How does a small protein grip a row of β-strands where oily and charged side chains sit side by side? It must satisfy exposed backbone groups, cover aromatic rings and find partners for glutamates that would otherwise prefer water. That is the problem posed by this site on a DUF6898 domain-containing protein from Hyphomicrobiales.

Target sequence: MSRNPRAGEIYLEFHPIGHQVKVTAIDAATGIEVSTFGPASAAQEDLKRVAVRKLQRRIEQIAASSSAAKDPTLY

The 81-residue starting minibinder, our first lead: DRAERTFRRLLRRVVRFARNYARRPRRPPNPYRLQFSSGASFRRVLRAVARRLKRAGLPPPFEFTSDDGVPRISFAAYAAQ

Computed backbone of the complex, before any changes:
């Protein structure tokens, strides 16, 4: 019996494309993923930080859309 | 279940990259690599990738750990160094 991936576990894929790198952050539990591009000269930790932050925002956005009751206020 | 589909999707992408690289090796400015938030996930992926590459007759991946202690898998680009 395989175990669930740990909550909050993230896969990062650094895919070189010419002189840029595509950084894809993937939530292991849900499969939600985002990508960002940066120059190959950029610090890898900065690219990682941007991608991880974008992933967290996306997860929260999807969770809010899926399970929240419609907000009667706003806009 | 979704976690398993996600894991297998990642494996397919990794193997696809390795196969394409083996056919047309290039030295990119920044190598293809994977990074994980946990060592358990790293070892699970490393074993699965290594098994699939071996069955396909492709070079095995090699691993390294960066200054921050986060395990990483790299292919080909670091094998040339």
């Amino acid at each position: 019996m395989s175990r669930n991936p740990r909550a909050g576990e993230i896969y990062l894929e650094f895919h070189p494309i010419g002189h840029q790198v595509k950084v894809t952050a993937i939530d292991a539990a849900t499969g939600i993923e985002v990508s960002t591009f940066g120059p190959a000269s950029a610090a890898q930790e900065d690219l990682k930080r941007v991608a991880v932050r974008k992933l967290q925002r996306r997860i929260e956005q999807i969770a809010a859309s899926s399970s929240a009751a419609k907000d009667p206020t706003l806009y | 279940d979704r976690a398993e589909r996600t894991f297998r999707r990642l494996l397919r992408r990794v193997v696809r990259f390795a196969r394409n690289y083996a056919r047309r090796p290039r030295r990119p400015p920044n190598p293809y690599r994977l990074q994980f938030s946990s060592g358990a996930s790293f070892r699970r992926v490393l074993r699965a990738v290594a098994r699939r590459l071996k069955r396909a007759g492709l070079p095995p991946p090699f691993e390294f750990t960066s200054d921050d202690g986060v395990p990483r898998i790299s292919f080909a680009a670091y094998a040339a160094q």

Every structure and outcome here comes from computational prediction, with nothing measured at the bench.

Q: Binder loop residue Tyr32 hydrogen-bonds to target Glu13 and rests against His15, while binder Pro28 has no consistent partner. What do P28Y and Y32T do together?

A: The pair underperforms badly in silico and is dropped. No reliable bound arrangement emerges. Threonine probably cannot replace the ring's reach, though losing the proline may also matter.

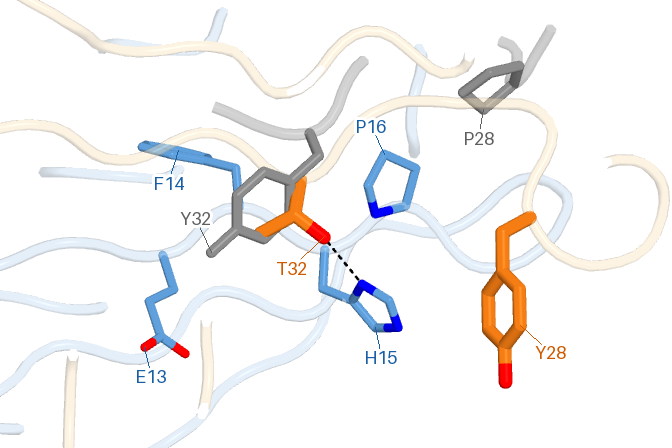
Y32T and P28Y near target Glu13, Phe14, His15 and Pro16, with old side chains gray, new ones orange and target residues blue. In every panel, a dashed line is a polar contact in that particular model; the discussion ignores those that don't recur across predictions.

Q: Arg13, on the binder's first helix, forms salt bridges with target Glu13 and Glu33, and binder loop residue Pro29 makes no lasting contact. How do R13K and P29F fare?

A: The modelled interaction gets far weaker, so the current lead stays. The binder can no longer be placed with confidence. Lysine may bridge two carboxylates less well than arginine, but either mutation could be responsible.

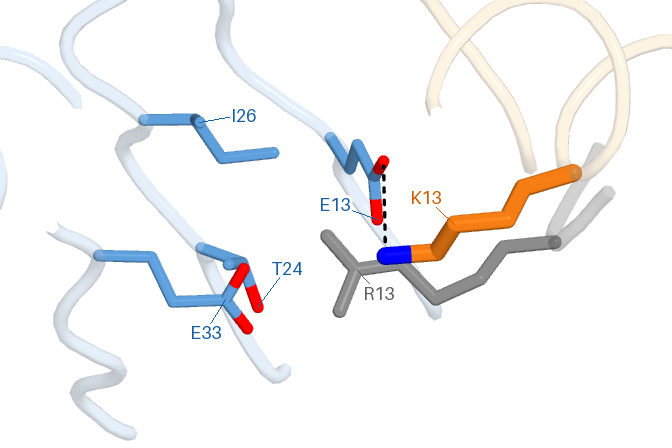
R13K beside target Glu13, Thr24, Ile26 and Glu33.

Q: Binder loop residue Asp68 lies near another negative charge, target Glu45. What comes of D68P?

A: It is a computational draw, and the mutation is not kept. The like-charge pairing disappears, but so does the backbone hydrogen bond between binder Ser37 and target Ile10. The effects may cancel.

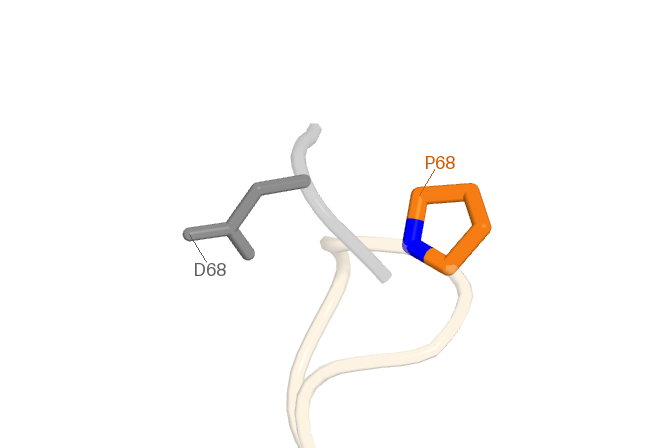
D68P, with the old binder laid onto the new pose and no target residue near enough to draw.

Q: Binder Leu10, in the first helix, leans on target Tyr11, and binder Ser41, in the second, hydrogen-bonds to target Glu9. What about L10F with S41H?

A: This variant underperforms in silico and is set aside. Phe10 touches target Tyr11, Glu13 and Ile26, while His41 meets Arg6 and hydrogen-bonds to Glu9 and Tyr11. These richer contacts do not explain the decline.

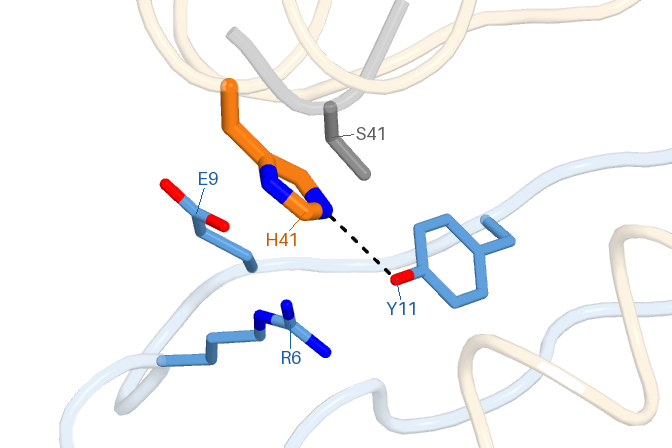
S41H among target Arg6, Glu9 and Tyr11.

Q: Just past the binder's first strand, Ser37 uses both backbone and side chain to hydrogen-bond with the backbone of target Ile10. What does S37M do?

A: It greatly weakens the modelled interaction, and serine stays. No trustworthy pose is found. Methionine has no hydroxyl and is probably too long for a spot where the backbones run so close.

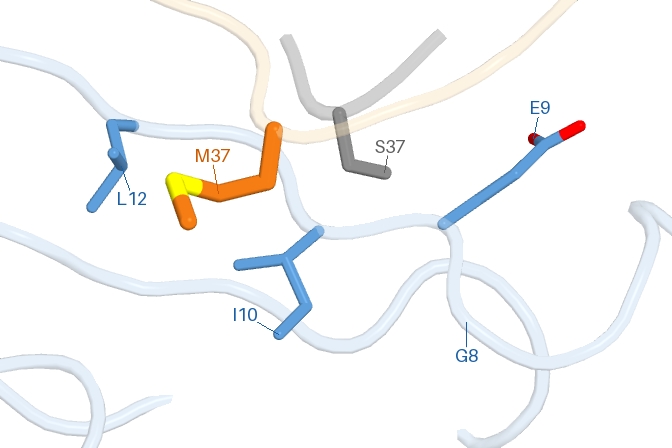
S37M next to target Gly8, Glu9, Ile10 and Leu12.

Q: Within that binder strand, Gln35 pairs its backbone with target Leu12 and lies against Leu12 and Phe14. How does Q35F compare?

A: It falls far behind the current lead in silico and is discarded. The model settles on no convincing complex. Despite the hydrophobic neighbors, a rigid ring may fit less well than a flexible chain with a polar tip.

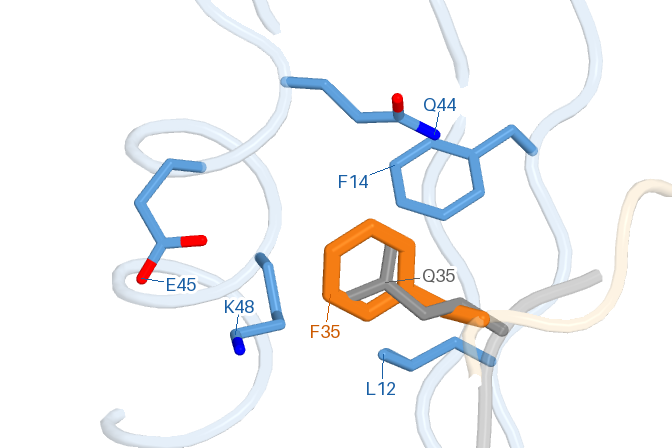
Q35F with target Leu12, Phe14, Gln44, Glu45 and Lys48.

Q: Thr6, in the binder's first helix, touches target Ala28 and Gly31 and hydrogen-bonds to the Gly31 backbone. Binder loop residue Arg26 has no regular contact. What follows from T6V and R26G?

A: The modelled interaction gets weaker, and neither is kept. Val6 touches the same residues without the hydrogen bond, and binder Arg9 loses its salt bridge to target Glu33. The missing hydroxyl is a plausible cause, although glycine could also loosen the loop.

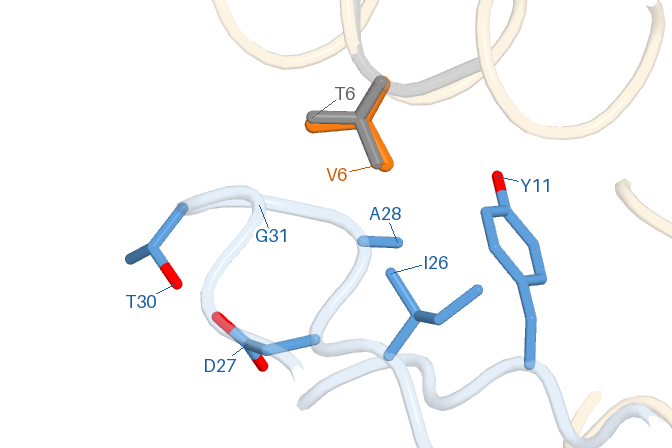
T6V near target Tyr11, Ile26, Ala28 and Gly31.

Q: Binder Pro29 sits in a loop, without a stable target contact. What happens with P29L alone?

A: The design underperforms by a wide margin in silico, so proline remains. Leu29 finds no partner either, leaving contacts no help as an explanation. Proline may hold the loop in shape, which would also fit the earlier round containing P29F.

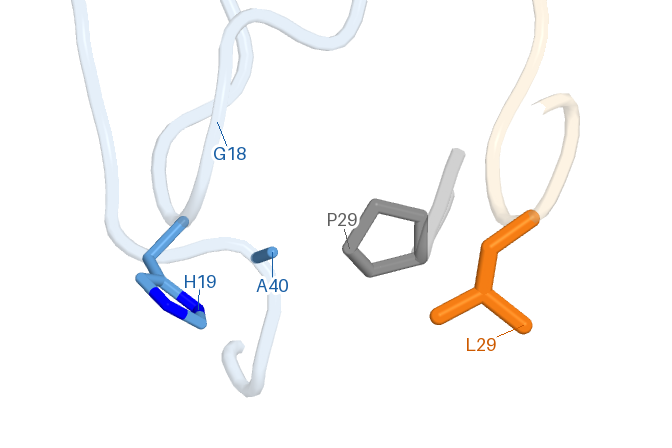
P29L with target Gly18, His19 and Ala40.

Q: Leu34, in the binder's first strand, rests against target Glu13. What is the effect of L34D?

A: A much weaker modelled interaction rules it out. The prediction gives no dependable pose to inspect. Aspartate probably suffers from bringing negative charge toward a glutamate, and it is also a poor strand former.

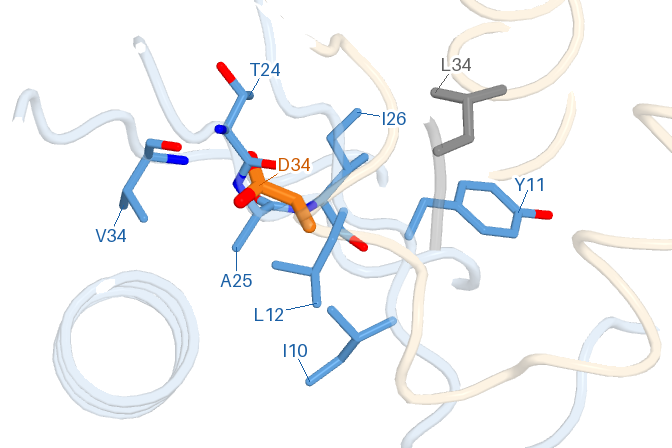
L34D, laid onto the earlier design's pose, near target Ile10, Tyr11, Leu12 and Ile26.

Q: Phe17, in the binder's first helix, contacts target His15, while binder Gln35 lies over target Leu12 and Phe14. How do F17R and Q35E perform?

A: They outperform in silico, and this variant becomes the current lead. Both positions keep their contacts while adding salt bridges, Arg17 to target Glu13 and Glu35 to target Lys48. Binder Ala3 also gains a backbone hydrogen bond with target Ala29. The new charge pairs probably outweigh Glu35's closeness to target Glu45, but neither mutation can be credited alone.

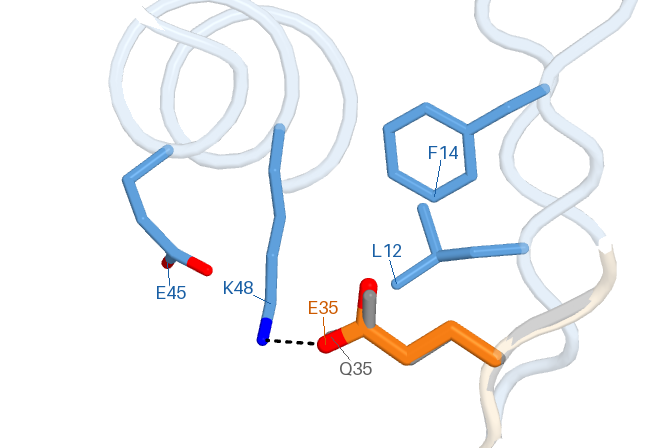
Q35E beside target Leu12, Phe14, Glu45 and Lys48.

Q: Binder Leu10 still touches target Tyr11, and binder Ser41 still hydrogen-bonds to target Glu9. What do L10I and S41T bring?

A: The modelled interaction weakens, leaving the current lead in place. Ile10 adds target Ile26, and Thr41 keeps the hydrogen bond while reaching Tyr11, but binder Glu35 no longer nestles against target Leu12. Both newcomers are β-branched, which may sit awkwardly in helices.

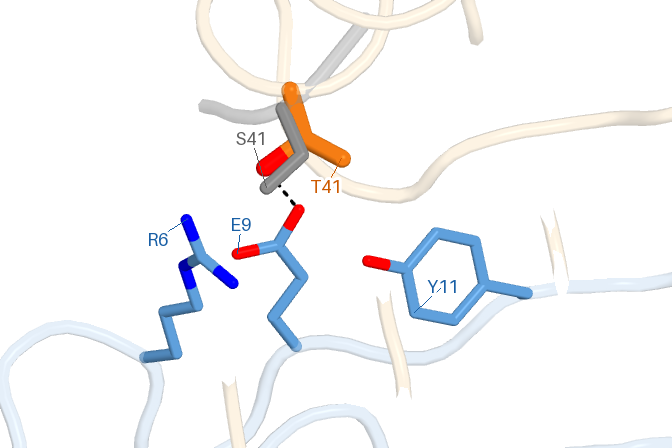
S41T with target Arg6, Glu9 and Tyr11.

Q: Target Tyr11 is grazed by Phe7 of the binder's first helix and contacted by Phe36 of its first strand. Where do F7S and F36L land?

A: They land far below the current lead in silico, and both are dropped. Ser7 and Leu36 meet Tyr11 much as before, yet binder Ala3 loses its contact and backbone hydrogen bond with target Ala29. Perhaps one or both rings help position the helix.

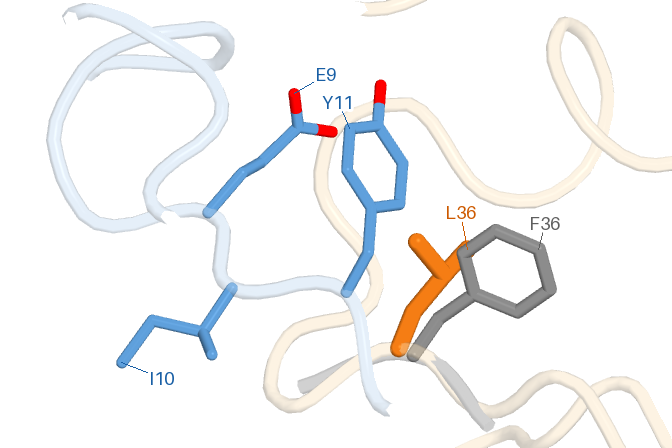
F36L alongside target Glu9, Ile10 and Tyr11.

Q: In the current lead, first-helix Arg9 hydrogen-bonds to the backbone of target Gly31. What does R9M change?

A: The modelled interaction holds about level, and arginine is retained. Met9 gives up that bond and only brushes target Glu33, suggesting that the bond contributes little.

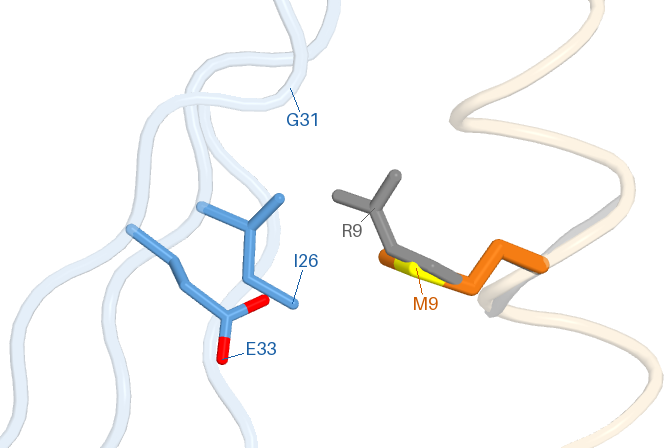
R9M near target Ile26, Gly31 and Glu33.

Q: Arg33, in the binder's first strand, pairs backbones with target Phe14 and lies against it. How does R33Y turn out?

A: The modelled interaction gets stronger, and Tyr33 joins the current lead. It preserves the Phe14 contacts and hydrogen-bonds to target Gln44, a link arginine made in the starting design but had since lost. Tyrosine suits strands, and its stiffer side chain may hold that bond more steadily.

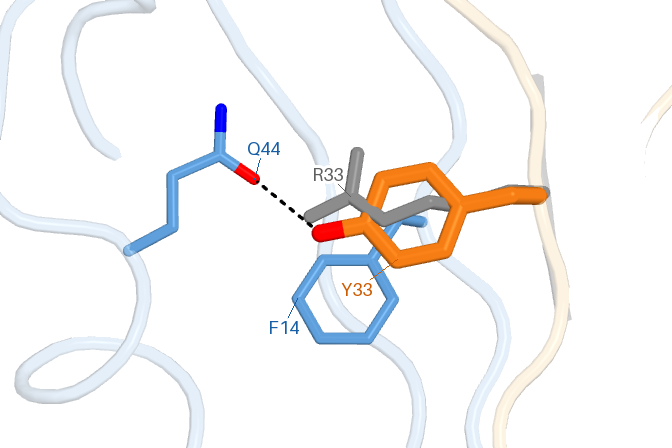
R33Y with target Phe14 and Gln44.

Q: On the binder's second helix, Ser41 hydrogen-bonds to target Glu9 and Phe42 has no persistent target contact. What results from S41A and F42R?

A: The combination outperforms in silico, and both are carried forward. Ala41 simply rests against Glu9, and Arg42 has no stable target partner. Elsewhere, binder Tyr32 gains contact with target Phe14, and binder Arg44 with target Arg6. The helix may settle differently, given alanine's liking for helices, but the mutations were not tested separately.

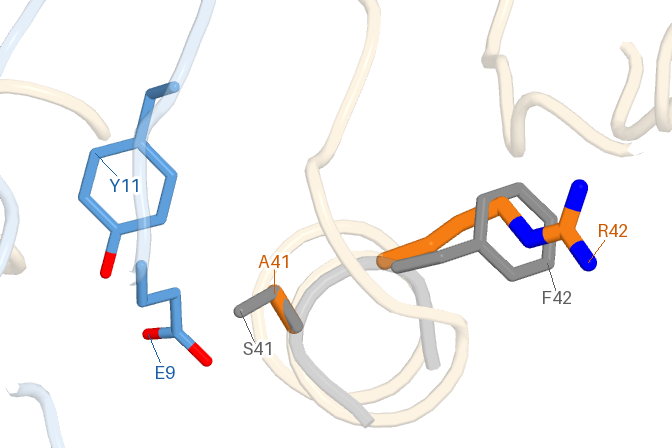
S41A and F42R near target Glu9 and Tyr11.

Q: Binder Tyr32 now spans target Glu13 through Pro16 and hydrogen-bonds to Glu13, while Val70, in the binder's third strand, skims target Lys48. What about Y32F with V70D?

A: The modelled interaction becomes far weaker, and both are rejected. Phe32 retains only His15, which binder Arg17 stops touching. Asp70 forms a salt bridge with Lys48 but, like binder Asp68, sits near target Glu45. New contacts from binder Leu10 to target Glu13 and binder Arg72 to target Gln44 do not compensate. The lost hydroxyl, the crowded negative charge or both may be to blame.

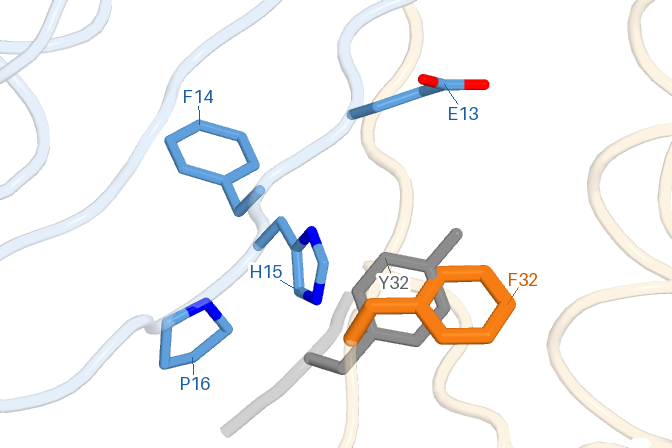
Y32F beside target Glu13, Phe14, His15 and Pro16.

The best design overall combines F17R, R33Y, Q35E, S41A and F42R. It far outperforms the start in silico, and its interface is predicted with confidence.

Final sequence: DRAERTFRRLLRRVVRRARNYARRPRRPPNPYYLEFSSGAARRRVLRAVARRLKRAGLPPPFEFTSDDGVPRISFAAYAAQ

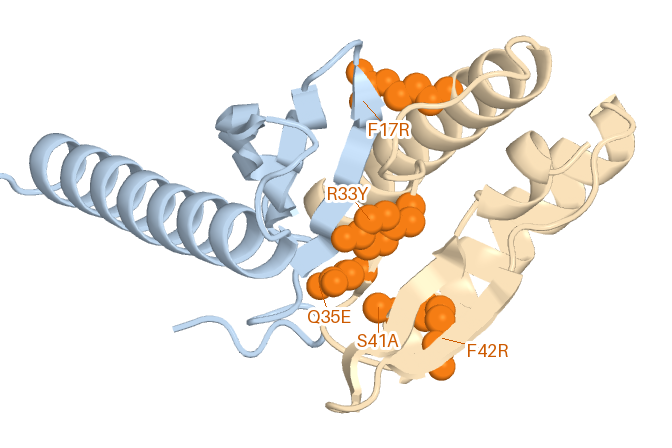
The whole final complex, with the target pale blue, the binder pale orange and side chains that differ from the start as orange spheres.

So what does this target want? The predictions favor a binder strand whose backbone pairs with target Ile10, Leu12 and Phe14. In and around that strand, they favor tyrosines at binder positions 32 and 33, leucine at 34, a glutamate at 35 that reaches target Lys48, and a small hydrogen-bonding serine at 37. On the first helix, the best model uses Thr6's hydroxyl to engage target Gly31, and Arg13 and Arg17 to meet the target's acidic patch. It also keeps Phe7, Leu10 and Phe36 near target Tyr11, and pairs a small Ala41 with Arg42. Many of these preferences come from double mutations, so their individual weights are uncertain.

The predictions most clearly disfavor aspartate at binder position 34, phenylalanine at 35, methionine at 37 and leucine in place of Pro29. More tentatively, they argue against enlarging positions 10 and 41 together, and against gathering further acidic side chains near target Glu45.